# Side-chain swaps in a minibinder against lactate dehydrogenase

The target was lactate dehydrogenase from Acetobacteraceae.

Target sequence: MPQPAGETILAIVPAAADLKAAIEAQGHRVIDLSIQPEGPVPGFRVLLGTAMAGASAETFARFPDARLLASMGTGLDRIDLDAARARGIAVLNTPDVLTEDTADFAIALLYGIARRVVEADAFVRSGAWAKGRLSPSTRLIGKTCGIFGLGKIGQAVARRAQGIGMSVIWSGPRPKPGVAWPYVADLATMVEQCDVLVLTCPGGAETDRIIDAAMLQRLGPKGFLINIARGTVVDEPALVAALKAGTIRGAATDVFRSEPVPDPAMLEAPNLVVAPHYATVTHETRADMIAMLADGISAFAAGRPHHDATKG

Starting binder: MKLKDYLKKIKNLGLYPEENFELLEKFALNHYGEDDEITDEEFIDLLVEFEWWAQALEDGDSIYEW

Predicted complex (target, then binder):
Amino acid sequence: MPQPAGETILAIVPAAADLKAAIEAQGHRVIDLSIQPEGPVPGFRVLLGTAMAGASAETFARFPDARLLASMGTGLDRIDLDAARARGIAVLNTPDVLTEDTADFAIALLYGIARRVVEADAFVRSGAWAKGRLSPSTRLIGKTCGIFGLGKIGQAVARRAQGIGMSVIWSGPRPKPGVAWPYVADLATMVEQCDVLVLTCPGGAETDRIIDAAMLQRLGPKGFLINIARGTVVDEPALVAALKAGTIRGAATDVFRSEPVPDPAMLEAPNLVVAPHYATVTHETRADMIAMLADGISAFAAGRPHHDATKG
Amino acid sequence: MKLKDYLKKIKNLGLYPEENFELLEKFALNHYGEDDEITDEEFIDLLVEFEWWAQALEDGDSIYEW
């Protein structure tokens, strides 16, 4: 028997209106899971979830007829892929749509701190301009951009830094064949050589607080730190101290150890531009994620090939 | 039903990992008191707003590679 033209999809957490509308425009029906009784919920082949909710083995057990989990978001760390595989459940997430916007935002943060854009805006709006001038900012052309972590995002940042006239060097646990930029195996050595350090490395135990007081000292009083990776990569008390003491010239961060309520010391630090984990938040990235999920669900319904994170 | 009772139901259903449930709890308490009576529709809308607000935080470790 051929599959029905559309799926009846169970949103295991409520689906945003634009996601629901895009899925339904392709001929499916989304049913939001209201406040539910405990126990199994049979009858749904397709579940719609999010990276925030994830799906544990217990989650999959509640939906015994599930064959696909469509998850809004790129992250897979909250999804039990082994449990999905064991049950024959494909997992459709939204990979590879975040790279360019994230790299753009690293450059926005870099210009934001180096050219003092936030301070300049406030200087005019406050009326301070009538009483004086804002002190000079920092030119980037000819400066060295050190990139820690040269994955897809790191390479996108490297291309942009080169495009605006910077020299690029990078560090990570292994050299990469075919990349255009010099590799520096020792992070501390790379940091001493750079005017701007951009963090694009993974989180986790290997990078926890790797940017500490000693590393900030090596970056030096003309240096800038840009963090679009994870808040855990930076020792935040050390960063606050470095900014207060002039150990580095400035920093910009999109991420914090205690999101979404940053340590107040971070918010009070001088020469720090902050953003609310915003690097991926564009109209275009959201539209791409929504389209990927809707198209993947339709491919599943039609028996066509689709992305499946359990196989990658 | 009171906000706190809705939150207890979500916790008992296990819809979120513990740390993300704690984030939902903080988000919800910015919008209502724990003893406020709210409707099912209001709570569903709160969850949709939480997911929208948290989407900036959803990128996970998998997007960052060495």
């Amino acid at each position: 028997m051929p599959q029905p033209a559309g799926e009846t999809i169970l949103a295991i957490v409520p689906a945003a209106a634009d996601l629901k509308a895009a899925i339904e425009a392709q001929g499916h029906r989304v049913i939001d899971l209201s406040i539910q009784p405990e126990g199994p919920v049979p009858g749904f082949r397709v579940l719609l979830g999010t990276a925030m909710a994830g799906a544990s083995a217990e989650t999959f057990a509640r939906f015994p007829d599930a064959r696909l989990l469509a998850s809004m978001g790129t992250g897979l760390d909250r999804i039990d892929l082994d449990a999905a595989r064991a049950r024959g459940i494909a997992v459709l997430n939204t990979p590879d749509v975040l790279t360019e916007d994230t790299a753009d935002f690293a450059i926005a943060l870099l210009y934001g701190i180096a050219r003092r854009v936030v301070e300049a805006d406030a200087f005019v709006r406050s009326g301070a301009w009538a009483k004086g001038r804002l002190s000079p900012s920092t030119r980037l052309i000819g400066k060295t951009c050190g990139i820690f972590g040269l994955g897809k995002i790191g390479q996108a940042v490297a291309r942009r830094a080169q495009g605006i006239g910077m020299s690029v060097i990078w560090s990570g646990p292994r050299p990469k064949p075919g990349v255009a930029w010099p590799y520096v195996a020792d992070l501390a050595t790379m940091v001493e050589q750079c005017d701007v350090l951009v963090l694009t490395c993974p989180g986790g135990a290997e990078t926890d607080r790797i940017i500490d007081a000693a590393m900030l000292q090596r970056l030096g009083p003309k240096g800038f730190l840009i963090n679009i990776a994870r808040g855990t990569v930076v020792d935040e008390p050390a960063l606050v101290a470095a900014l207060k003491a002039g150990t580095i010239r400035g920093a910009a961060t999109d991420v914090f150890r205690s999101e979404p309520v940053p340590d107040p010391a971070m918010l009070e630090a001088p020469n720090l531009v902050v953003a609310p984990h915003y690097a991926t938040v564009t109209h275009e990235t959201r539209a791409d994620m929504i389209a990927m999920l809707a198209d993947g669900i339709s491919a599943f319904a039609a028996g066509r090939p689709h992305h499946d994170a359990t196989k990658g | 039903m009171k906000l706190k009772d809705y939150l207890k139901k979500i916790k008992n259903l296990g819809l979120y990992p513990e740390e993300n449930f704690e984030l939902l709890e903080k988000f919800a308490l910015n919008h209502y008191g724990e003893d406020d009576e709210i409707t099912d529709e209001e709570f569903i809308d709160l969850l949709v707003e939480f997911e929208w607000w948290a989407q900036a935080l959803e990128d996970g470790d998998s997007i960052y590679e060495w």

No experiments stand behind these structures or binding outcomes; all are predictions.

## 1. F50L and L57H

Under F50L and L57H, predicted binding was worse, so the starting binder remained the parent sequence. On binder helix 3, Phe50 had grazed target Met52, and Leu57 had rested against target His277. The variant could not be placed reliably, so weaker hydrophobic packing is only a possible explanation.

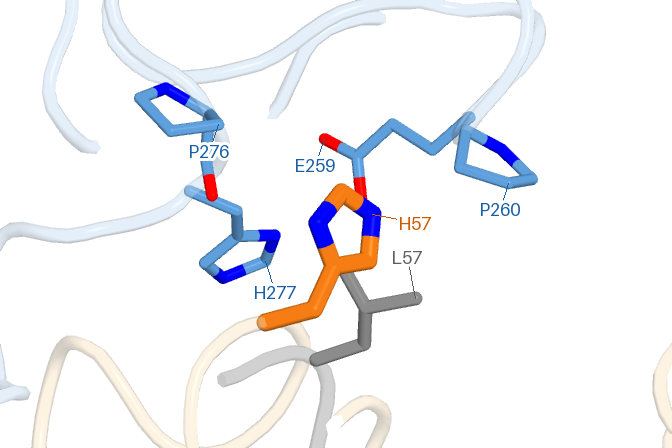
L57H laid onto the earlier pose near target Pro260 and His277, with the old side chain gray, the new one orange and target residues blue. Throughout, dashed lines are the polar contacts of just the one model drawn; the text goes by what most predictions agree on, which may be fewer bonds.

## 2. Y6K and G60A

Swapping in Y6K and G60A left an about equally good predicted binder, and neither was kept. On binder helix 1, Lys6 lost the tyrosine's contact with target Ile35. In the binder's C-terminal loop, Ala60 preserved glycine's hydrogen bond to target Arg230, which runs through the backbone and needs no particular side chain.

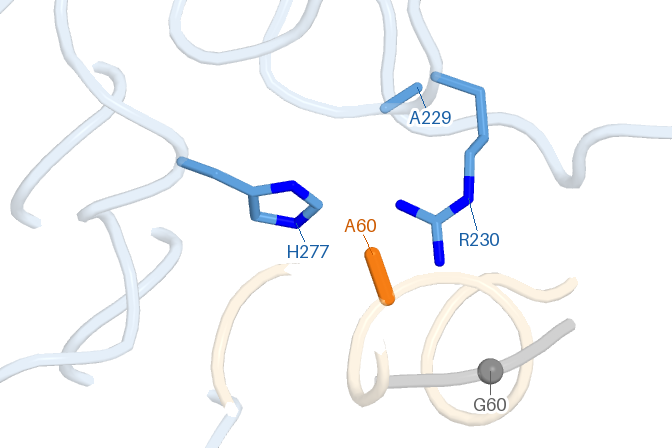
G60A, with the old binder laid onto the new pose, near target Ala229, Arg230 and His277.

## 3. E19L and N20T

E19L with N20T neither helped nor hurt computed binding, and the parent sequence stood. On binder helix 2, Leu19 gave up a salt bridge to target Arg78. Thr20 kept the hydrogen bond to the target's Met52 backbone and added one to Arg78, which may have offset the loss.

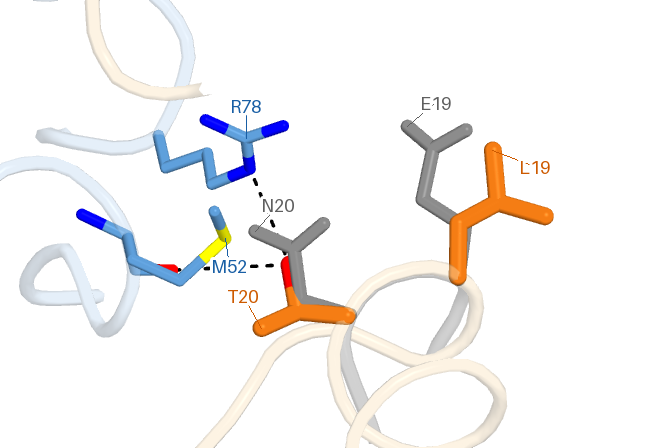
N20T and E19L with target Met52 and Arg78.

## 4. D61K

The D61K design was predicted to be on par with the parent sequence and was set aside. In the binder's terminal loop, Asp61 had formed a salt bridge with target Arg230 while lying near the negative target Asp77. Lysine lost that bridge and sat near the positive target Arg78. Each charge thus had an unfavorable neighbor, though the contacts do not show why losing the bridge cost so little.

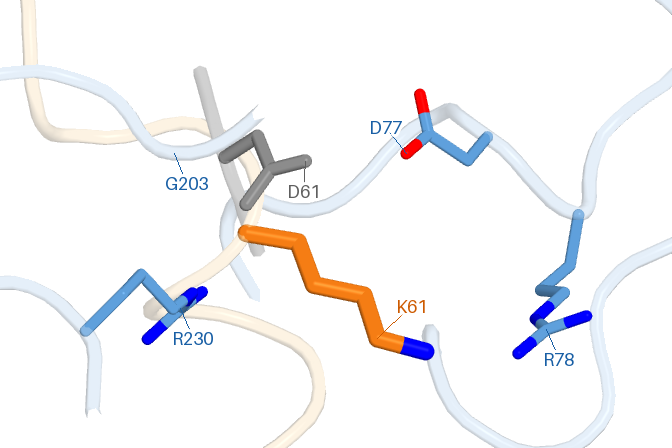
D61K among target Asp77, Arg78, Gly203 and Arg230.

## 5. E19Q and Y64Q

Per the model, E19Q with Y64Q probably did not alter affinity, and neither was carried forward. Binder Gln19 replaced the salt bridge to target Arg78 with a hydrogen bond. In the terminal loop, Gln64 lost all the tyrosine's contacts, including those with target Ile153, Ile228 and Arg230. Small packing gains elsewhere may have compensated.

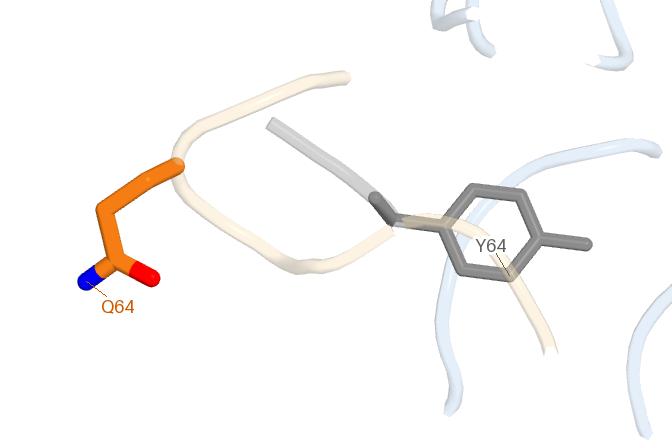
Y64Q, with the old binder laid onto the new pose and no target residue close enough to draw.

## 6. L15M and D59E

Put simply, L15M and D59E made the modelled binder stick more tightly, and this design became the parent sequence. In the loop after binder helix 1, Met15 settled against target Val13, which leucine had only brushed. Just past helix 3, Glu59 kept a hydrogen bond to target His277, lost the salt bridge to target Arg230 and gained a hydrogen bond to target Thr280. Longer reach plausibly helped at either site.

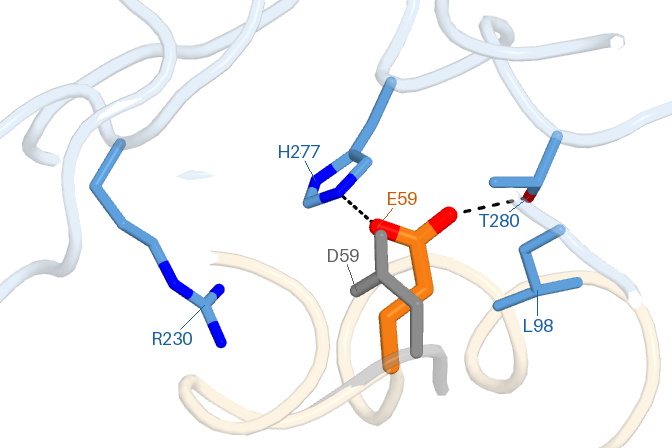
D59E with target Leu98, Arg230, His277 and Thr280.

## 7. P17M and A56Q

With P17M and A56Q, predicted binding was worse, and both were dropped. Binder Pro17, in the first loop, had lain against target Ala53 and Arg78, and Ala56 on helix 3 against target His277. No dependable pose emerged. Losing proline's rigidity or crowding the alanine site could each have been responsible.

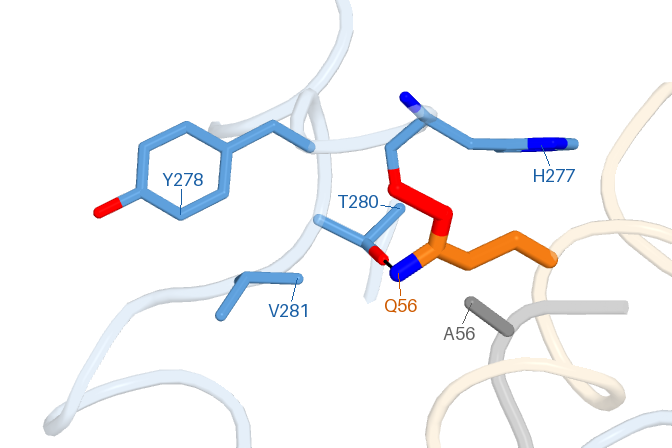
A56Q near target His277, Tyr278, Thr280 and Val281.

## 8. A54M and E58Q

Introducing A54M and E58Q left predicted binding about the same, so the parent sequence stayed. On binder helix 3, Met54 kept contact with target Met52 and also reached target Pro260. Gln58 lacked glutamate's salt bridge to target Arg78 but made backbone hydrogen bonds with target Thr74 and Gly75. Gains and losses may have cancelled.

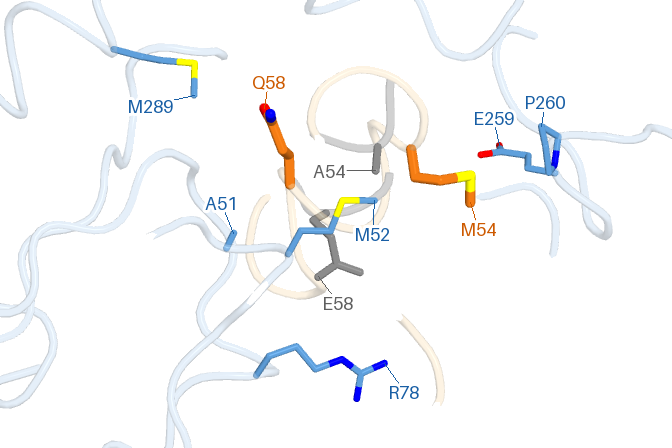
E58Q and A54M with target Ala51, Met52, Arg78 and Pro260.

## 9. Y16G and E59Q

Y16G with E59Q hurt computed binding severely, and the design was discarded. Binder Tyr16 had covered target Met52 and Ala53, while binder Glu59 had hydrogen-bonded to target His277 and Thr280. Glycine removes a ring and loosens a loop, and glutamine removes a charge. Either could have mattered, and there was no trustworthy pose to inspect.

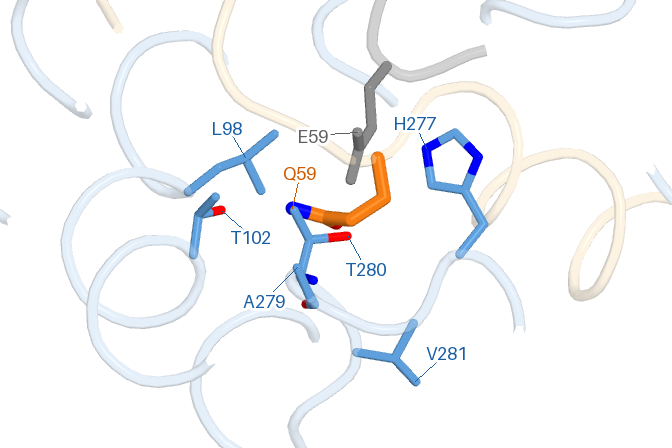
E59Q laid onto the earlier pose near target Leu98, His277 and Thr280.

## 10. F50E and E59N

The design with F50E and E59N was predicted to bind more loosely than the parent sequence and was not kept. Its placement was uncertain. Binder Phe50 had been leaning on target Met52, a greasy partner that would presumably suit a carboxylate poorly. Binder Asn59, shorter than glutamate and neutral, may also have failed to hold target His277 and Thr280.

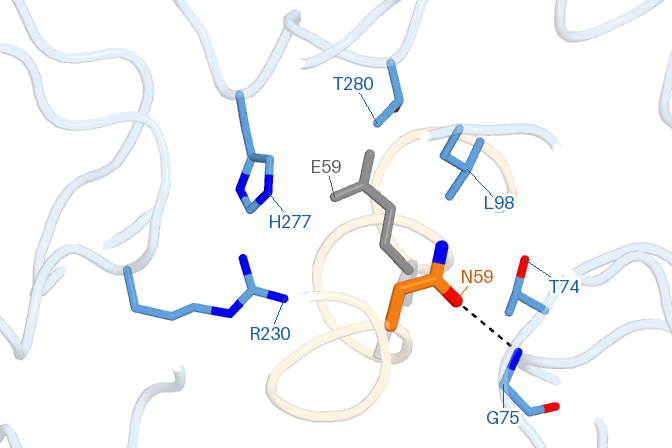
E59N near target Arg230, His277 and Thr280.

## 11. V48F, Q55V and E59L

According to the model, V48F, Q55V and E59L together probably lowered affinity, and all were dropped. On binder helix 3, Phe48 traded target Pro14 for target Arg286, and Val55 lost glutamine's hydrogen bond to that arginine. Binder Leu59, whose side chain cannot hydrogen-bond, found no lasting partner. This again suggested that position 59 preferred an acid, although it never changed alone.

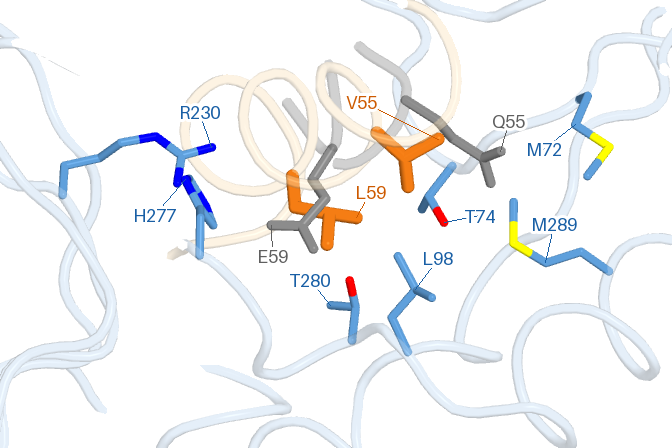
E59L and Q55V with target Leu98, Arg230, His277 and Thr280.

## 12. L13I

L13I made the binder stick more tightly in the prediction and joined the parent sequence. On binder helix 1, leucine had only skimmed target Gln36 and Glu38, whereas isoleucine nestled against both. As the only swap, it earned the credit, probably because branching nearer the backbone fitted this target loop better.

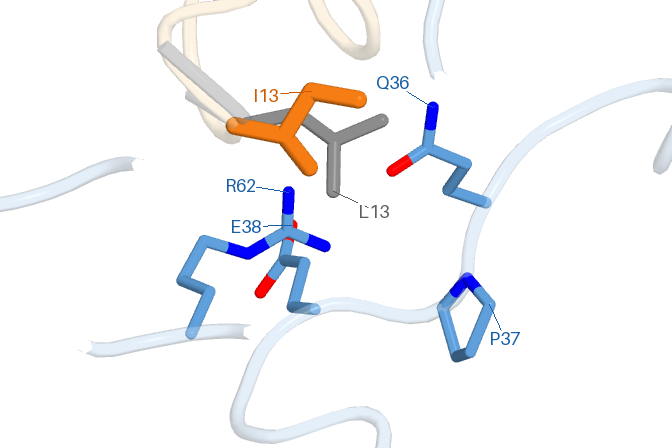
L13I beside target Gln36, Pro37, Glu38 and Arg62.

## 13. A56L and W66F

Under A56L and W66F, modelled binding was worse, and the parent sequence was unchanged. Binder Leu56 leaned on target Val281 instead of His277, though its backbone still bonded to the histidine. At the binder's C terminus, Phe66 kept much of tryptophan's packing but lost a backbone hydrogen bond to target Lys176. Either that loss or extra bulk at 56 might explain the result.

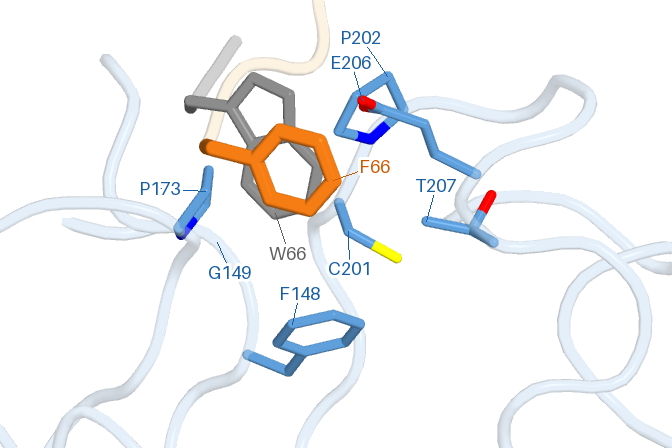
W66F among target Phe148, Pro173, Cys201 and Pro202.

## 14. I44K and Y64F

Swapping in I44K and Y64F gave a stronger predicted binder, and both were carried forward. On binder helix 3, Lys44 kept contact with target Pro14 but not Ser34. Binder Phe64 lost tyrosine's hydrogen bond to the target's Ile228 backbone, retained the ring's packing and added target Thr102. This partly hydrophobic pocket may favor a plain ring, but the swaps were not tested separately.

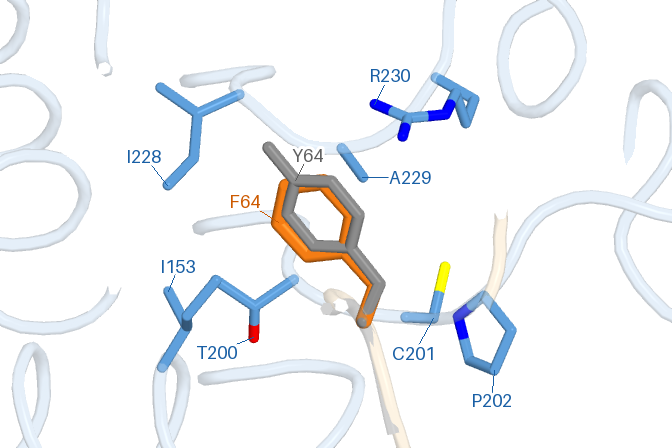
Y64F with target Ile153, Thr200, Ile228, Ala229 and Arg230.

## 15. N12K and W66Q

N12K with W66Q helped computed binding, giving a new parent sequence. On binder helix 1, Lys12 reached target Glu38, an oppositely charged partner, where asparagine had made no stable contact. Binder Gln66 shed tryptophan's extensive packing and kept only the backbone hydrogen bond to target Lys176. The large ring was evidently dispensable here, which its contacts would not have suggested.

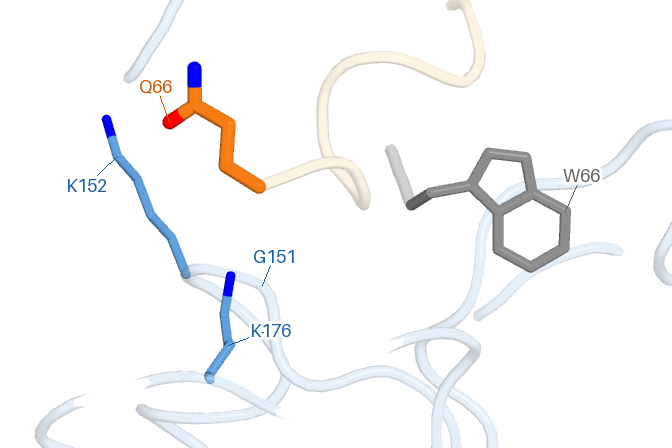
W66Q, with the old binder laid onto the new pose, near target Gly151, Lys152 and Lys176.

## 16. E19D, L47I and D61E

The design with E19D, L47I and D61E was predicted to bind more tightly than the parent sequence and replaced it. Binder Asp19 kept the salt bridge to target Arg78, and Ile47 on helix 3 stayed against target Pro14. Binder Glu61 retained its bonds to target Gly203 and Arg230 and now also lay along the arginine. Its extra methylene may have improved the fit, though no swap was isolated.

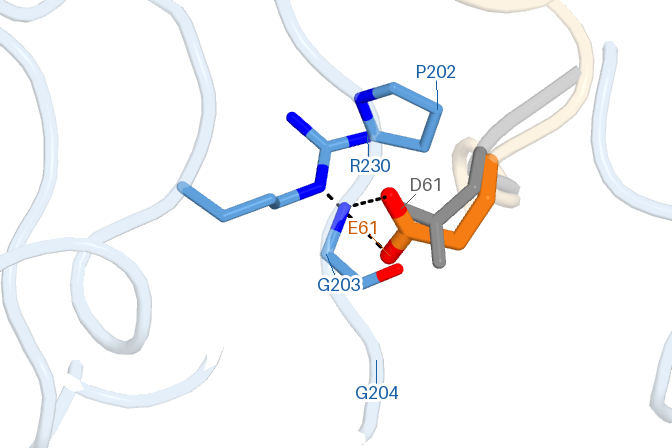
D61E with target Pro202, Gly203, Gly204 and Arg230.

## 17. N20L and E51R

Per the model, N20L with E51R probably lowered affinity sharply, and both were rejected. Binder Leu20 could not keep the hydrogen bond to the target's Met52 backbone. On helix 3, Arg51 lost glutamate's hydrogen bond to target Thr50 and brought positive charge near target Arg286. Binder Pro17 and Asp19 also let go of target Arg78. Lost polar bonds and repulsion plausibly added up.

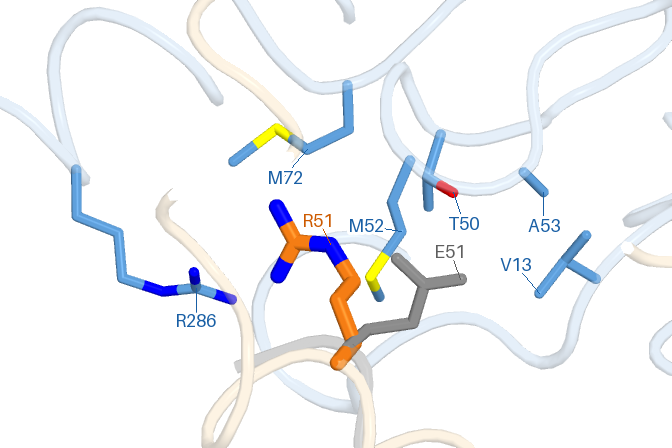
E51R near target Thr50, Met52 and Arg286.

## What the predictions favor

The best binder was design 16, predicted to bind far better than the start, with a confidently modelled interface. It carried N12K, L13I, L15M, E19D, I44K, L47I, D59E, D61E, Y64F and W66Q.

Final sequence: MKLKDYLKKIKKIGMYPEDNFELLEKFALNHYGEDDEITDEEFKDLIVEFEWWAQALEEGESIFEQ

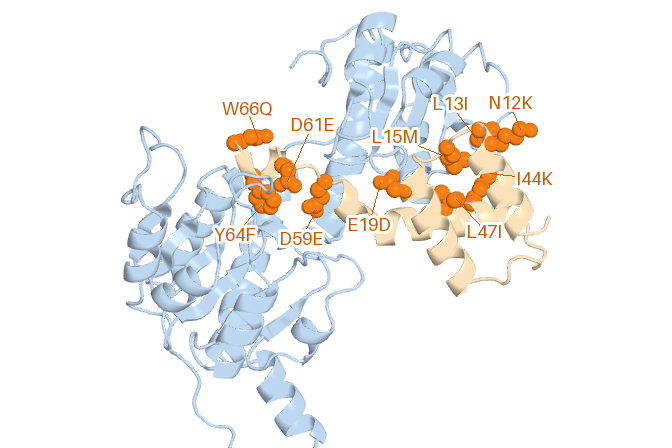
The whole final complex, with the target pale blue, the binder pale orange and side chains that differ from the start as orange spheres.

The predictions favor an acidic binder loop, with Glu59 and Glu61 facing target Arg230; both formed salt bridges to it in the final complex, and Glu59 also bonded to target His277. Next to them, hydrophobic Ile63 and Phe64 met the target surface around Ile153, although glutamine at 64 was tolerated.

Around target Met52, the favored binder kept aromatic Tyr16 and Phe50, with hydrogen bonds from Asn20 and Glu51 to the target's Met52 backbone and Thr50, respectively. Binder Ile13, the only individually demonstrated gain, joined Lys12 at target Glu38, while binder Met15, Lys44 and Ile47 gathered around target Pro14. Binder positions 19 and 66 accepted quite different side chains.

The predictions argue against neutral residues at binder position 59, bulk at 56, removing the rings at 16 or 50, and pairing a hydrophobic residue at 20 with a positive one at 51. Each warning came from combined swaps, so the blame on any single position remains an inference.